A nanobody against a DUF982 domain-containing protein

A site that mixes charged, hydroxyl-bearing and hydrophobic side chains poses a double problem: a binder must cover the nonpolar surface without leaving polar groups buried and unpaired. The helices, strands and loops of a DUF982 domain-containing protein from Mesorhizobium presented such a site to a 126-residue nanobody. All structures and binding effects described here were computed rather than measured.

Target sequence: MHDRMFFTPVAVTVGAGHKRMIASLFDMHEFLTEFPPSRRRLSYGAAVKACEAARAGDISTEAARDALITFAVTAGVLWPAAQPAVSVKPVARGFGGYAA

Starting nanobody: QVQLQESGGGLVQAGGSLRLSCAASGRTFRVELWGWYRQAPGKEREFVAVIARNGSITYADSVKGRFTISRDNAKNTVYLQMNSLKPEDTAVYYCAAWVLYYSGSYDYPGALAQYWGQGTQVTVSS

Predicted complex (target, then binder):
């Protein structure tokens, strides 16, 4: 289903720090539905709305991917890939933390 | 590698305005998401605003209505317009970018590289 797949997946952290690949609107829907209610803050509602709108054909699948990235970053659950060399970043822990 | 360069910080009286800029330079990359964060003395770095490629924006509650984030994709630059500044806005402001490299390899599907600027001081006097 090309119209439901992202051109590039988004890697996120779930559970106890496991990597999950979000490659489609279906994956995005499942991820958001499983996301703990106590952590549903900044951008969560916008991500859900974007996913629903993309499934309805009102916006592009790639626009929903943008909303997913925004949510993952603001929720602190974007999977860390190749990080810059400076490893001490106080804000990452204070921005709600992964477990918080 | 991507390098971020901030500018526009300074001293301003309460109620005043400042505009911060941050430009990315490097090879063969796309900024998926821009962000602004800030850190006051003795406090943890806190989220201020992010803007996605499609223009979708998220603000921290403490700055909503006073700050405006924008981006110029052609210049690989993000801006933060700060109006109605308060002494509580005093902090070092950092830009951040989450970047997708246009690599021919399938090394890290879905992974974005995160970069930070060096920070620019904003001081708001009463």
């Amino acid at each position: 289903m090309h119209d439901r797949m992202f051109f590039t997946p988004v890697a996120v952290t779930v559970g106890a720090g496991h990597k999950r690949m979000i490659a489609s609107l279906f994956d995005m829907h499942e991820f958001l539905t499983e996301f703990p209610p106590s952590r549903r803050r900044l951008s969560y509602g916008a991500a859900v709305k974007a996913c629903e709108a993309a499934r309805a054909g009102d916006i592009s699948t790639e626009a929903a991917r943008d909303a997913l990235i925004t949510f993952a970053v603001t929720a602190g659950v974007l999977w860390p890939a190749a990080q810059p060399a400076v490893s001490v970043k106080p804000v990452a822990r204070g921005f709600g933390g992964y477990a918080a | 590698q991507v390098q971020l360069q901030e500018s526009g910080g300074g001293l301003v009286q309460a109620g005043g305005s400042l505009r911060l800029s941050c430009a990315a330079s490097g090879r063969t990359f796309r900024v998926e998401l821009w962000g602004w964060y800030r850190q006051a003395p003795g406090k943890e770095r806190e989220f201020v605003a992010v803007i996605a490629r499609n223009g979708s924006i998220t603000y921290a509650d403490s700055v909503k209505g006073r700050f405006t984030i924008s981006r110029d994709n052609a210049k690989n630059t993000v801006y933060l317009q700060m109006n109605s500044l308060k002494p509580e806005d005093t902090a070092v402001y950092y830009c951040a970018a989450w970047v997708l490299y246009y690599s021919g390899s399938y090394d890290y599907p879905g992974a974005l590289a995160q970069y930070w600027g060096q920070g620019t001081q904003v001081t708001v006097s009463s």

Numbering is sequential along each chain and follows no antibody scheme. At the start, binder L33, W98 and L112 together covered target I69, T70, V73 and L78, while binder F47 and T58 met target L42, S43 and T74. Binder E32 and R53 formed salt bridges with target R65 and D66, respectively. Every swap was made in the binder, and each mutant was compared with the parent sequence, the best design up to that point.

L100R+A113L rendered the binder less sticky toward the target in the model. In CDR3, L100 had only grazed target T8, and binder A113 had no steady contact. The mutant could not be placed reliably on the target, and these sparse contacts did not explain why.

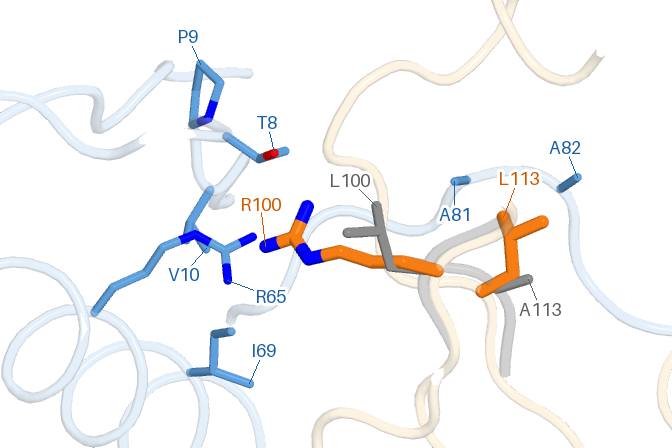
L100R+A113L is overlaid on the earlier pose near target T8, P9 and I69, with old side chains gray, new ones orange and target residues blue. The close-ups each come from a single predicted structure, whose polar contacts are dashed; only those that persist from model to model count as bonds in the text.

The predicted consequence of W98M+Y115F was weakened binding. W98 in CDR3 had rested against target V73 and L78, whereas binder Y115 had no regular partner. No dependable pose emerged. A flexible methionine may have covered this hydrophobic patch less well than the broad indole, although the two swaps were not separated.

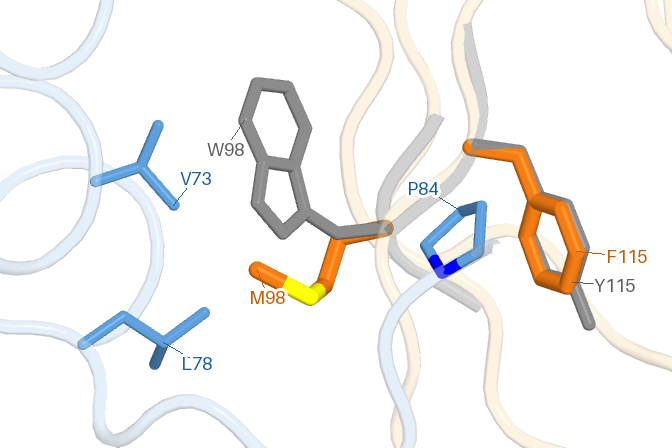
W98M+Y115F is overlaid on the earlier pose beside target V73, L78 and P84.

Computed affinity following A52R+R53L turned out lower. In CDR2, A52 had lightly touched target D66 and T70, and binder R53 had paired with that aspartate. The mutant's placement was uncertain, but leucine cannot form a salt bridge, and an arginine one position earlier may have lacked room.

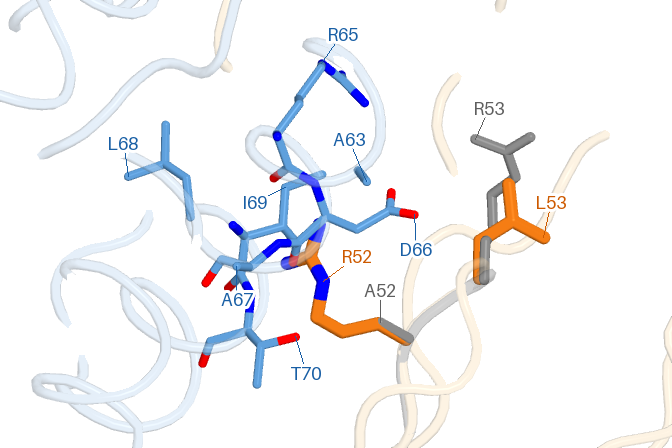
A52R+R53L is overlaid on the earlier pose near target D66 and T70.

With A52S+Q114R introduced, the predicted affinity rose. Binder S52 kept alanine's light contact with target D66 and T70. In CDR3, Q114 had brushed target A82, Q83 and P84, whereas arginine hydrogen-bonded to the backbone of target G96. That bond plausibly helped, but neither swap was tested alone. This mutant became the parent sequence.

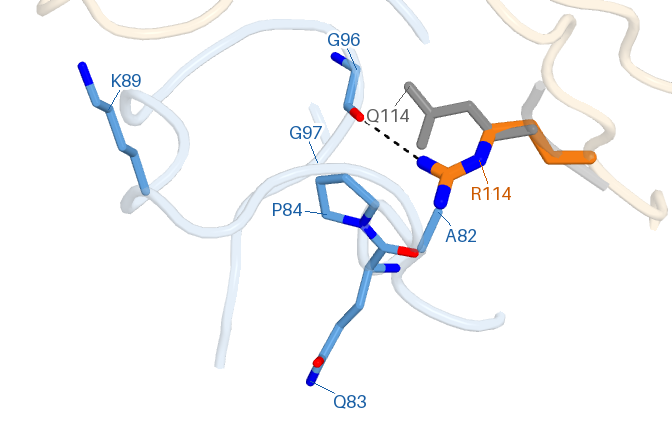
Q114R is shown with target A82, Q83, P84 and G96.

The model indicated that V50T+R114L weakened the interface. At CDR2 position 50, threonine skimmed target T70 and T74 much as valine had. Binder L114, with no side-chain donor, lost the bond to target G96 and only grazed target Q83 and P90 in a shifted pose. Either that loss or the added polarity at position 50 could have been responsible.

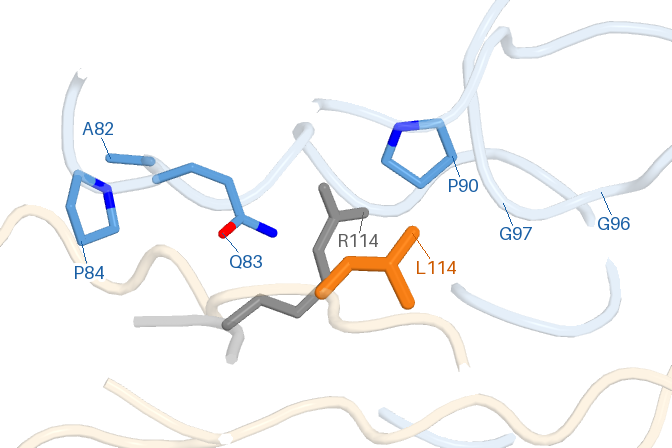
R114L is shown with target Q83, P90 and G96.

With V50H+L112V installed, the nanobody was predicted to be a far inferior binder. Binder H50 packed against target V73, but shortening L112 in CDR3 traded packing on target I69 and L78 for glancing contact with target R65 and A81. The pose moved, separating binder F47 from target T74 and breaking the bond from binder T58 to target S43. The new histidine contact apparently could not repay such widespread losses.

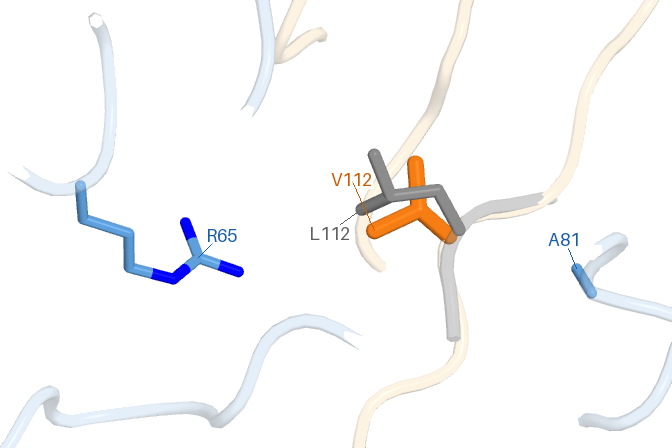
L112V is shown near target R65 and A81, with the old binder overlaid on the new pose.

L33V+S52D made the modelled binder much less sticky. L33 in CDR1 had spanned target I69, T70 and V73, and the shorter valine reached only the last. Binder D52 lay near target D66, where like charges may have repelled. In the altered pose, binder N54 gained a hydrogen bond to target D66 but lost its backbone bond and packing there.

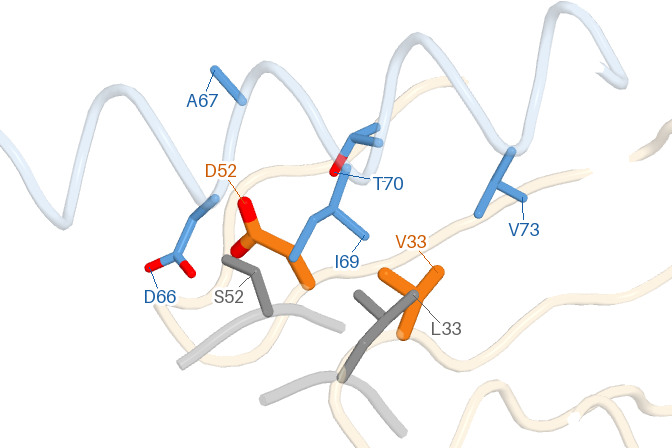
L33V+S52D is shown with target D66, I69, T70 and V73.

The computed consequence of N54Y+R114Q was roughly preserved binding. In CDR2, tyrosine kept asparagine's packing and backbone hydrogen bond with target D66 and extended over target E62 and A63. The pose shifted, and binder S52 gained a bond to target D66, while binder Q114 had no steady contact. Gains in CDR2 may have offset the lost arginine bond. The parent sequence was retained.

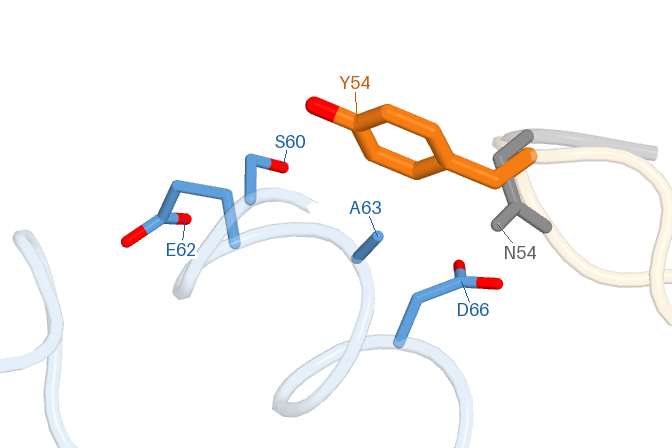
N54Y is shown with target E62, A63 and D66.

Predicted affinity following N54S+R114H turned out essentially unchanged. In a shifted pose, binder S54 kept the existing contacts with target D66 and added a hydrogen bond, while binder H114 packed against target Q83 instead of bonding to target G96. The exchanges seemed to balance, and neither swap was carried forward.

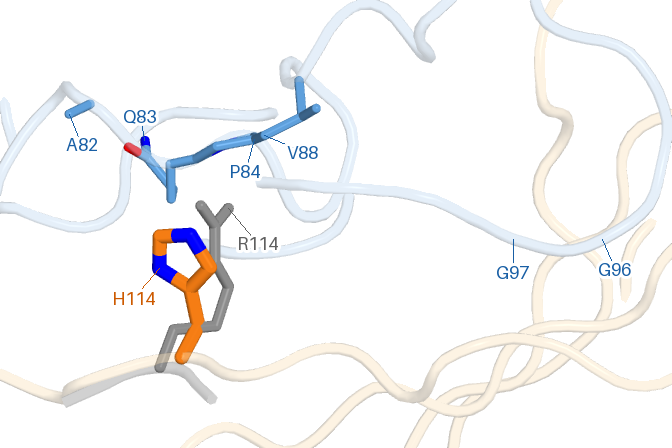
R114H is shown with target Q83 and G96.

With T58N+R114Q introduced, the modelled affinity fell sharply. T58 in CDR2 had packed against target L42 and hydrogen-bonded to target S43, and the mutant found no reliable pose. Since R114Q had been tolerated alongside N54Y, suspicion fell on the asparagine, which lacks threonine's methyl group, though losing the arginine could also have contributed.

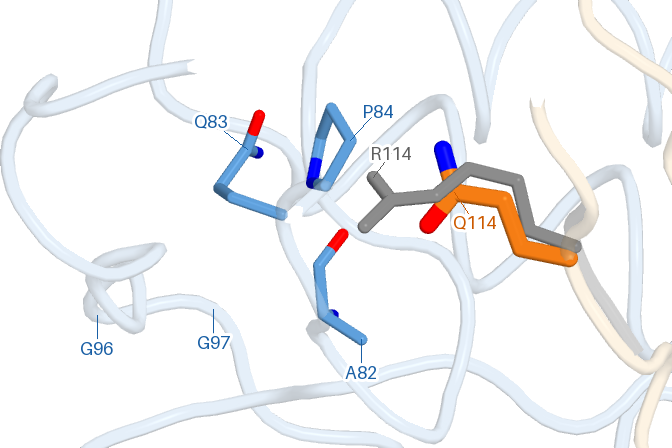
R114Q is shown with target A82, Q83, P84 and G96.

According to the model, E32Y+Y108M greatly weakened the interface. E32 in CDR1 had formed the salt bridge with target R65, while Y108 in CDR3 had merely brushed target K19. The new contacts could not be assigned with confidence. Removal of the charge pair was a plausible cause, but it was not isolated.

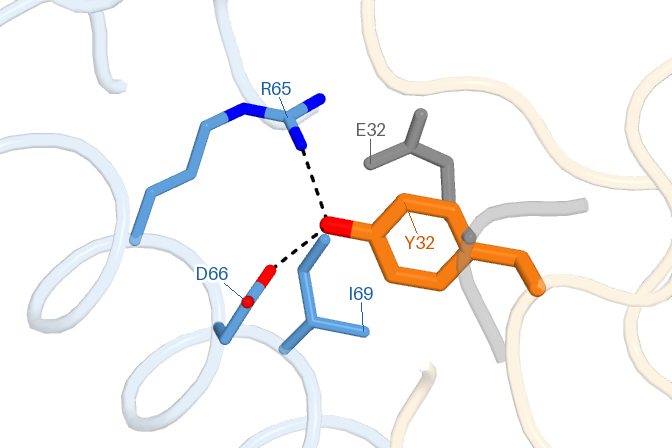
E32Y is shown with target R65, D66 and I69.

With T58S+R114Q installed, a much poorer binder was expected. Binder S58 kept the hydrogen bond to target S43 but lost the packing on target L42, and binder Q114 only grazed target Q83 in place of the bond to target G96. This suggested that a hydroxyl alone was insufficient at position 58, at least without the arginine.

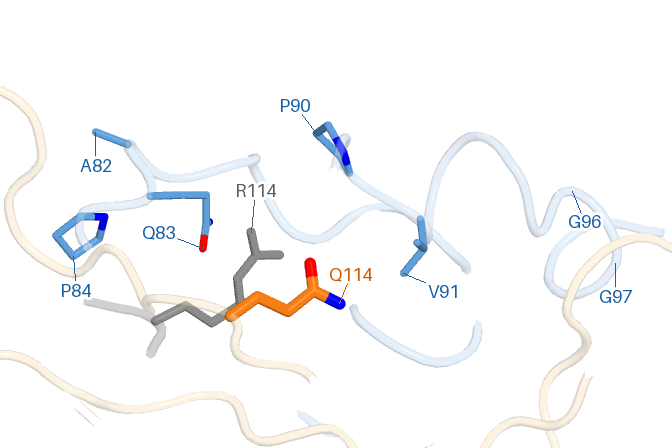
R114Q is shown with target Q83, P90 and G96.

G110L+L112R rendered the binder far less sticky in the prediction. G110 in CDR3 had joined target A11 through a backbone-to-backbone hydrogen bond, and binder L112 had covered target I69 and L78. No trustworthy pose resulted. Added bulk may have obstructed the close backbone approach, and arginine would have brought charge to a hydrophobic patch.

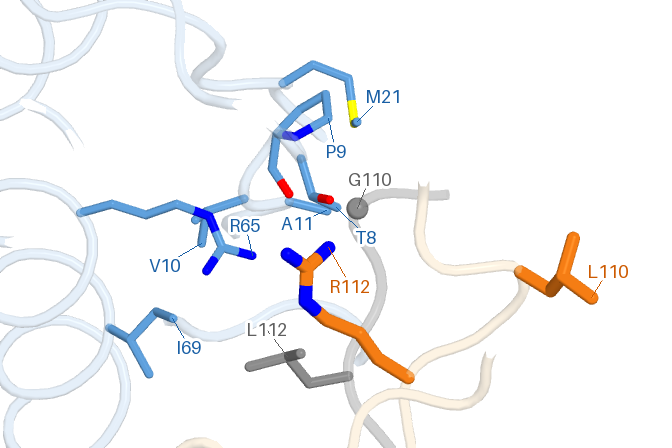
G110L+L112R is overlaid on the earlier pose near target A11, M21, R65 and I69.

The modelled consequence of G110A+R114S was severely weakened binding. The pose moved, binder A110 lost the backbone bond to target A11 and just reached target T8, and binder S114 had no lasting contact. Even a methyl group may have been too much beside the target strand, although the bond to target G96 disappeared as well.

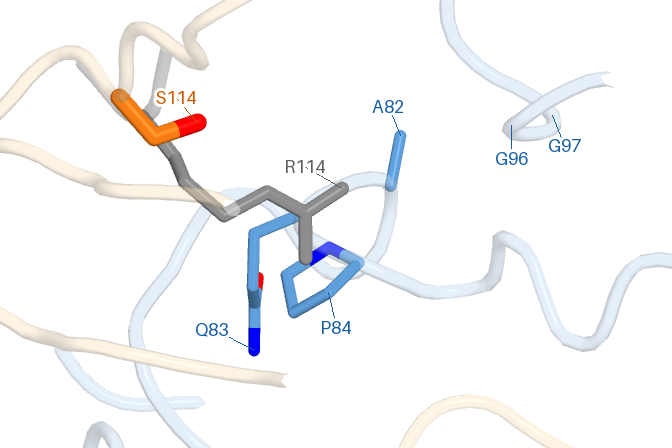
R114S is shown with target Q83, P84 and G96.

Computed affinity following N54Y+P109L turned out higher. Binder Y54 again spread across target E62, A63 and D66, keeping its backbone bond. In CDR3, P109 had no steady contact in the parent sequence, and leucine lightly touched target P9. As the pose adjusted, binder S52 gained a hydrogen bond and binder R53 a backbone hydrogen bond to target D66, while binder E32 moved away from that like charge. Unlike N54Y+R114Q, this mutant kept the arginine and added a leucine, and either could explain the different result. It became the parent sequence.

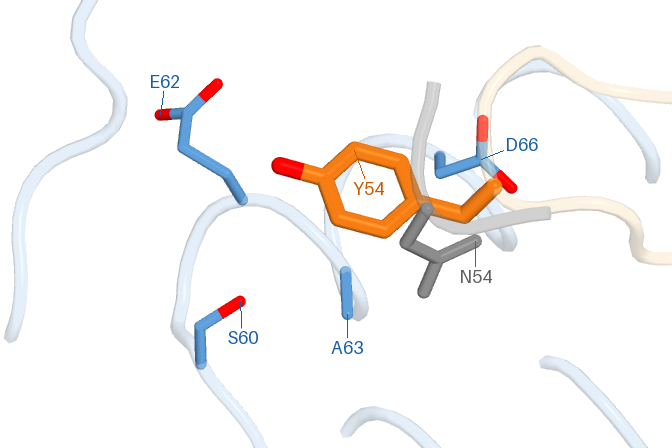
N54Y is shown with target S60, E62, A63 and D66.

With S52R+D107N introduced, the predicted affinity fell steeply. Binder S52 had been bonded to target D66, whereas D107 in CDR3 had only skimmed target K19. The mutant could not be positioned reliably. Both mutants with arginine at position 52 thus fared worse, suggesting that its bulk outweighed any attraction to the aspartate.

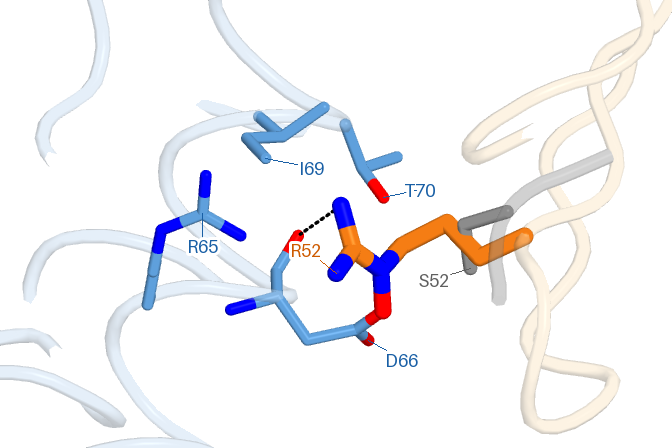
S52R is shown with target R65, D66, I69 and T70.

The model indicated that W34M+T58P strengthened the interface. Neither residue at CDR1 position 34 made steady target contact. Binder P58 gave up threonine's contacts with target L42 and S43, kept target T74 and added target T70. The shifted pose brought binder S56 onto target T70 and took binder W98 off target L78. Unlike serine or asparagine, proline offered a nonpolar ring that may have compensated for the lost contacts, though an indirect effect of W34M remained possible. Both swaps entered the parent sequence.

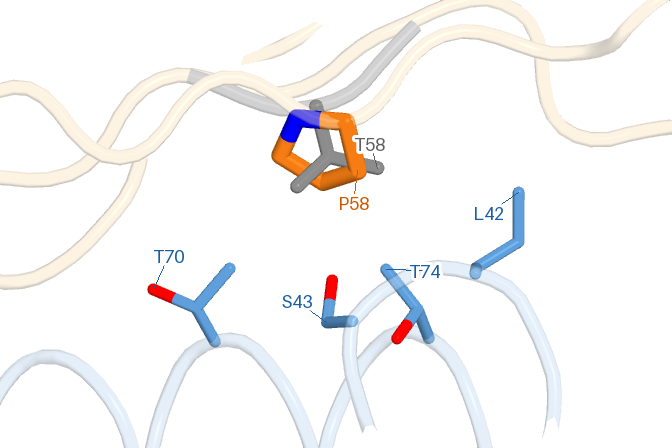
T58P is shown with target L42, S43, T70 and T74.

With Y54R+W98M installed, the nanobody was computed to be a far inferior binder. Binder Y54 had covered target E62, A63 and D66, and binder W98 had lain against target V73. No credible pose remained. Arginine might have seemed suited to the acidic patch, but the loss of both aromatic surfaces probably cost more than its charge returned.

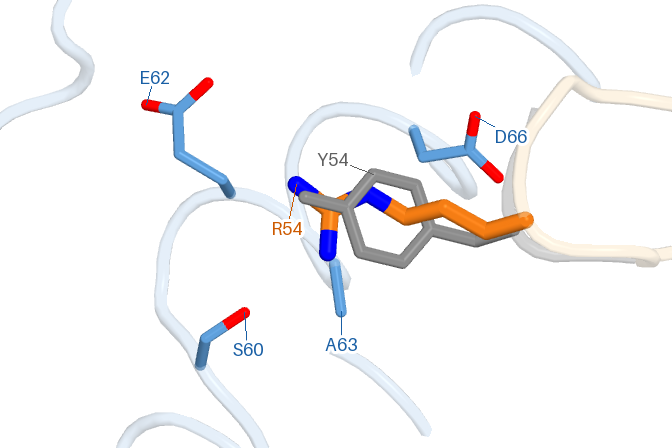
Y54R is overlaid on the earlier pose near target E62, A63 and D66.

Y54Q+S56T left the modelled binder much less sticky, again without a dependable pose. Glutamine removed the ring that had covered target E62 and A63, and threonine added a branch where binder S56 had met target T70. Lost packing, crowding or both may have been at work, and the parent sequence stood.

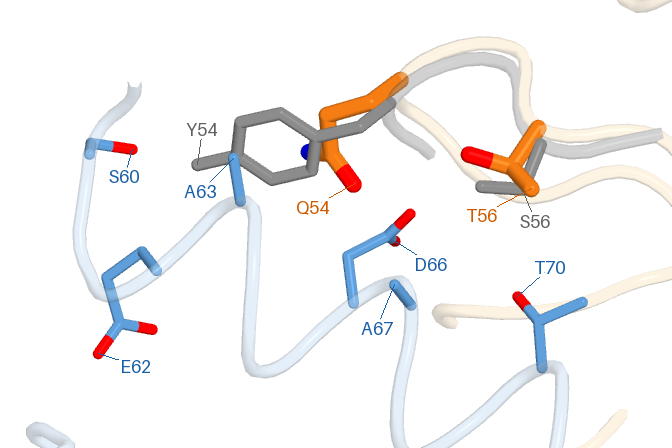
Y54Q+S56T is overlaid on the earlier pose near target E62, A63, D66 and T70.

The highest-ranked variant carried W34M+A52S+N54Y+T58P+P109L+Q114R. It was predicted to bind far better than the start, and its interface was modelled with confidence.

Final sequence: QVQLQESGGGLVQAGGSLRLSCAASGRTFRVELMGWYRQAPGKEREFVAVISRYGSIPYADSVKGRFTISRDNAKNTVYLQMNSLKPEDTAVYYCAAWVLYYSGSYDYLGALARYWGQGTQVTVSS

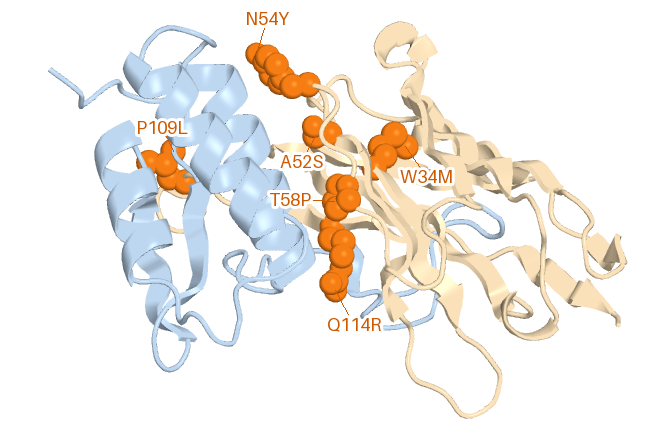
The whole final complex is shown with the target pale blue, the binder pale orange and side chains that differ from the start as orange spheres.

The predictions favored a binder that laid CDR2 closely along the target helix. Around target D66, this meant a small hydrogen-bonding serine at binder position 52, backbone bonds from positions 53 and 54, and a tyrosine at 54 reaching target E62 and A63. Further along, binder S56 met target T70 and binder P58 covered target T70 and T74. Large hydrophobic side chains at binder positions 33, 47, 98 and 112 covered target L42, I69, T70, V73, T74 and L78, while acidic binder E32 paired with target R65. In CDR3, glycine at 110 bonded to the backbone of target A11, beside a leucine at 109 that finally packed against target P9 and M21. Binder R114 was retained, although its bond to target G96 was not among the final contacts.

The predictions disfavored mutants with charged residues at binder position 52, serine or asparagine at 58, added bulk at 110, shorter or charged replacements for the leucines at 33 and 112, or loss of binder E32, Y54 or W98 once present. Because the swaps came in pairs, each of these preferences remained an inference from combined changes.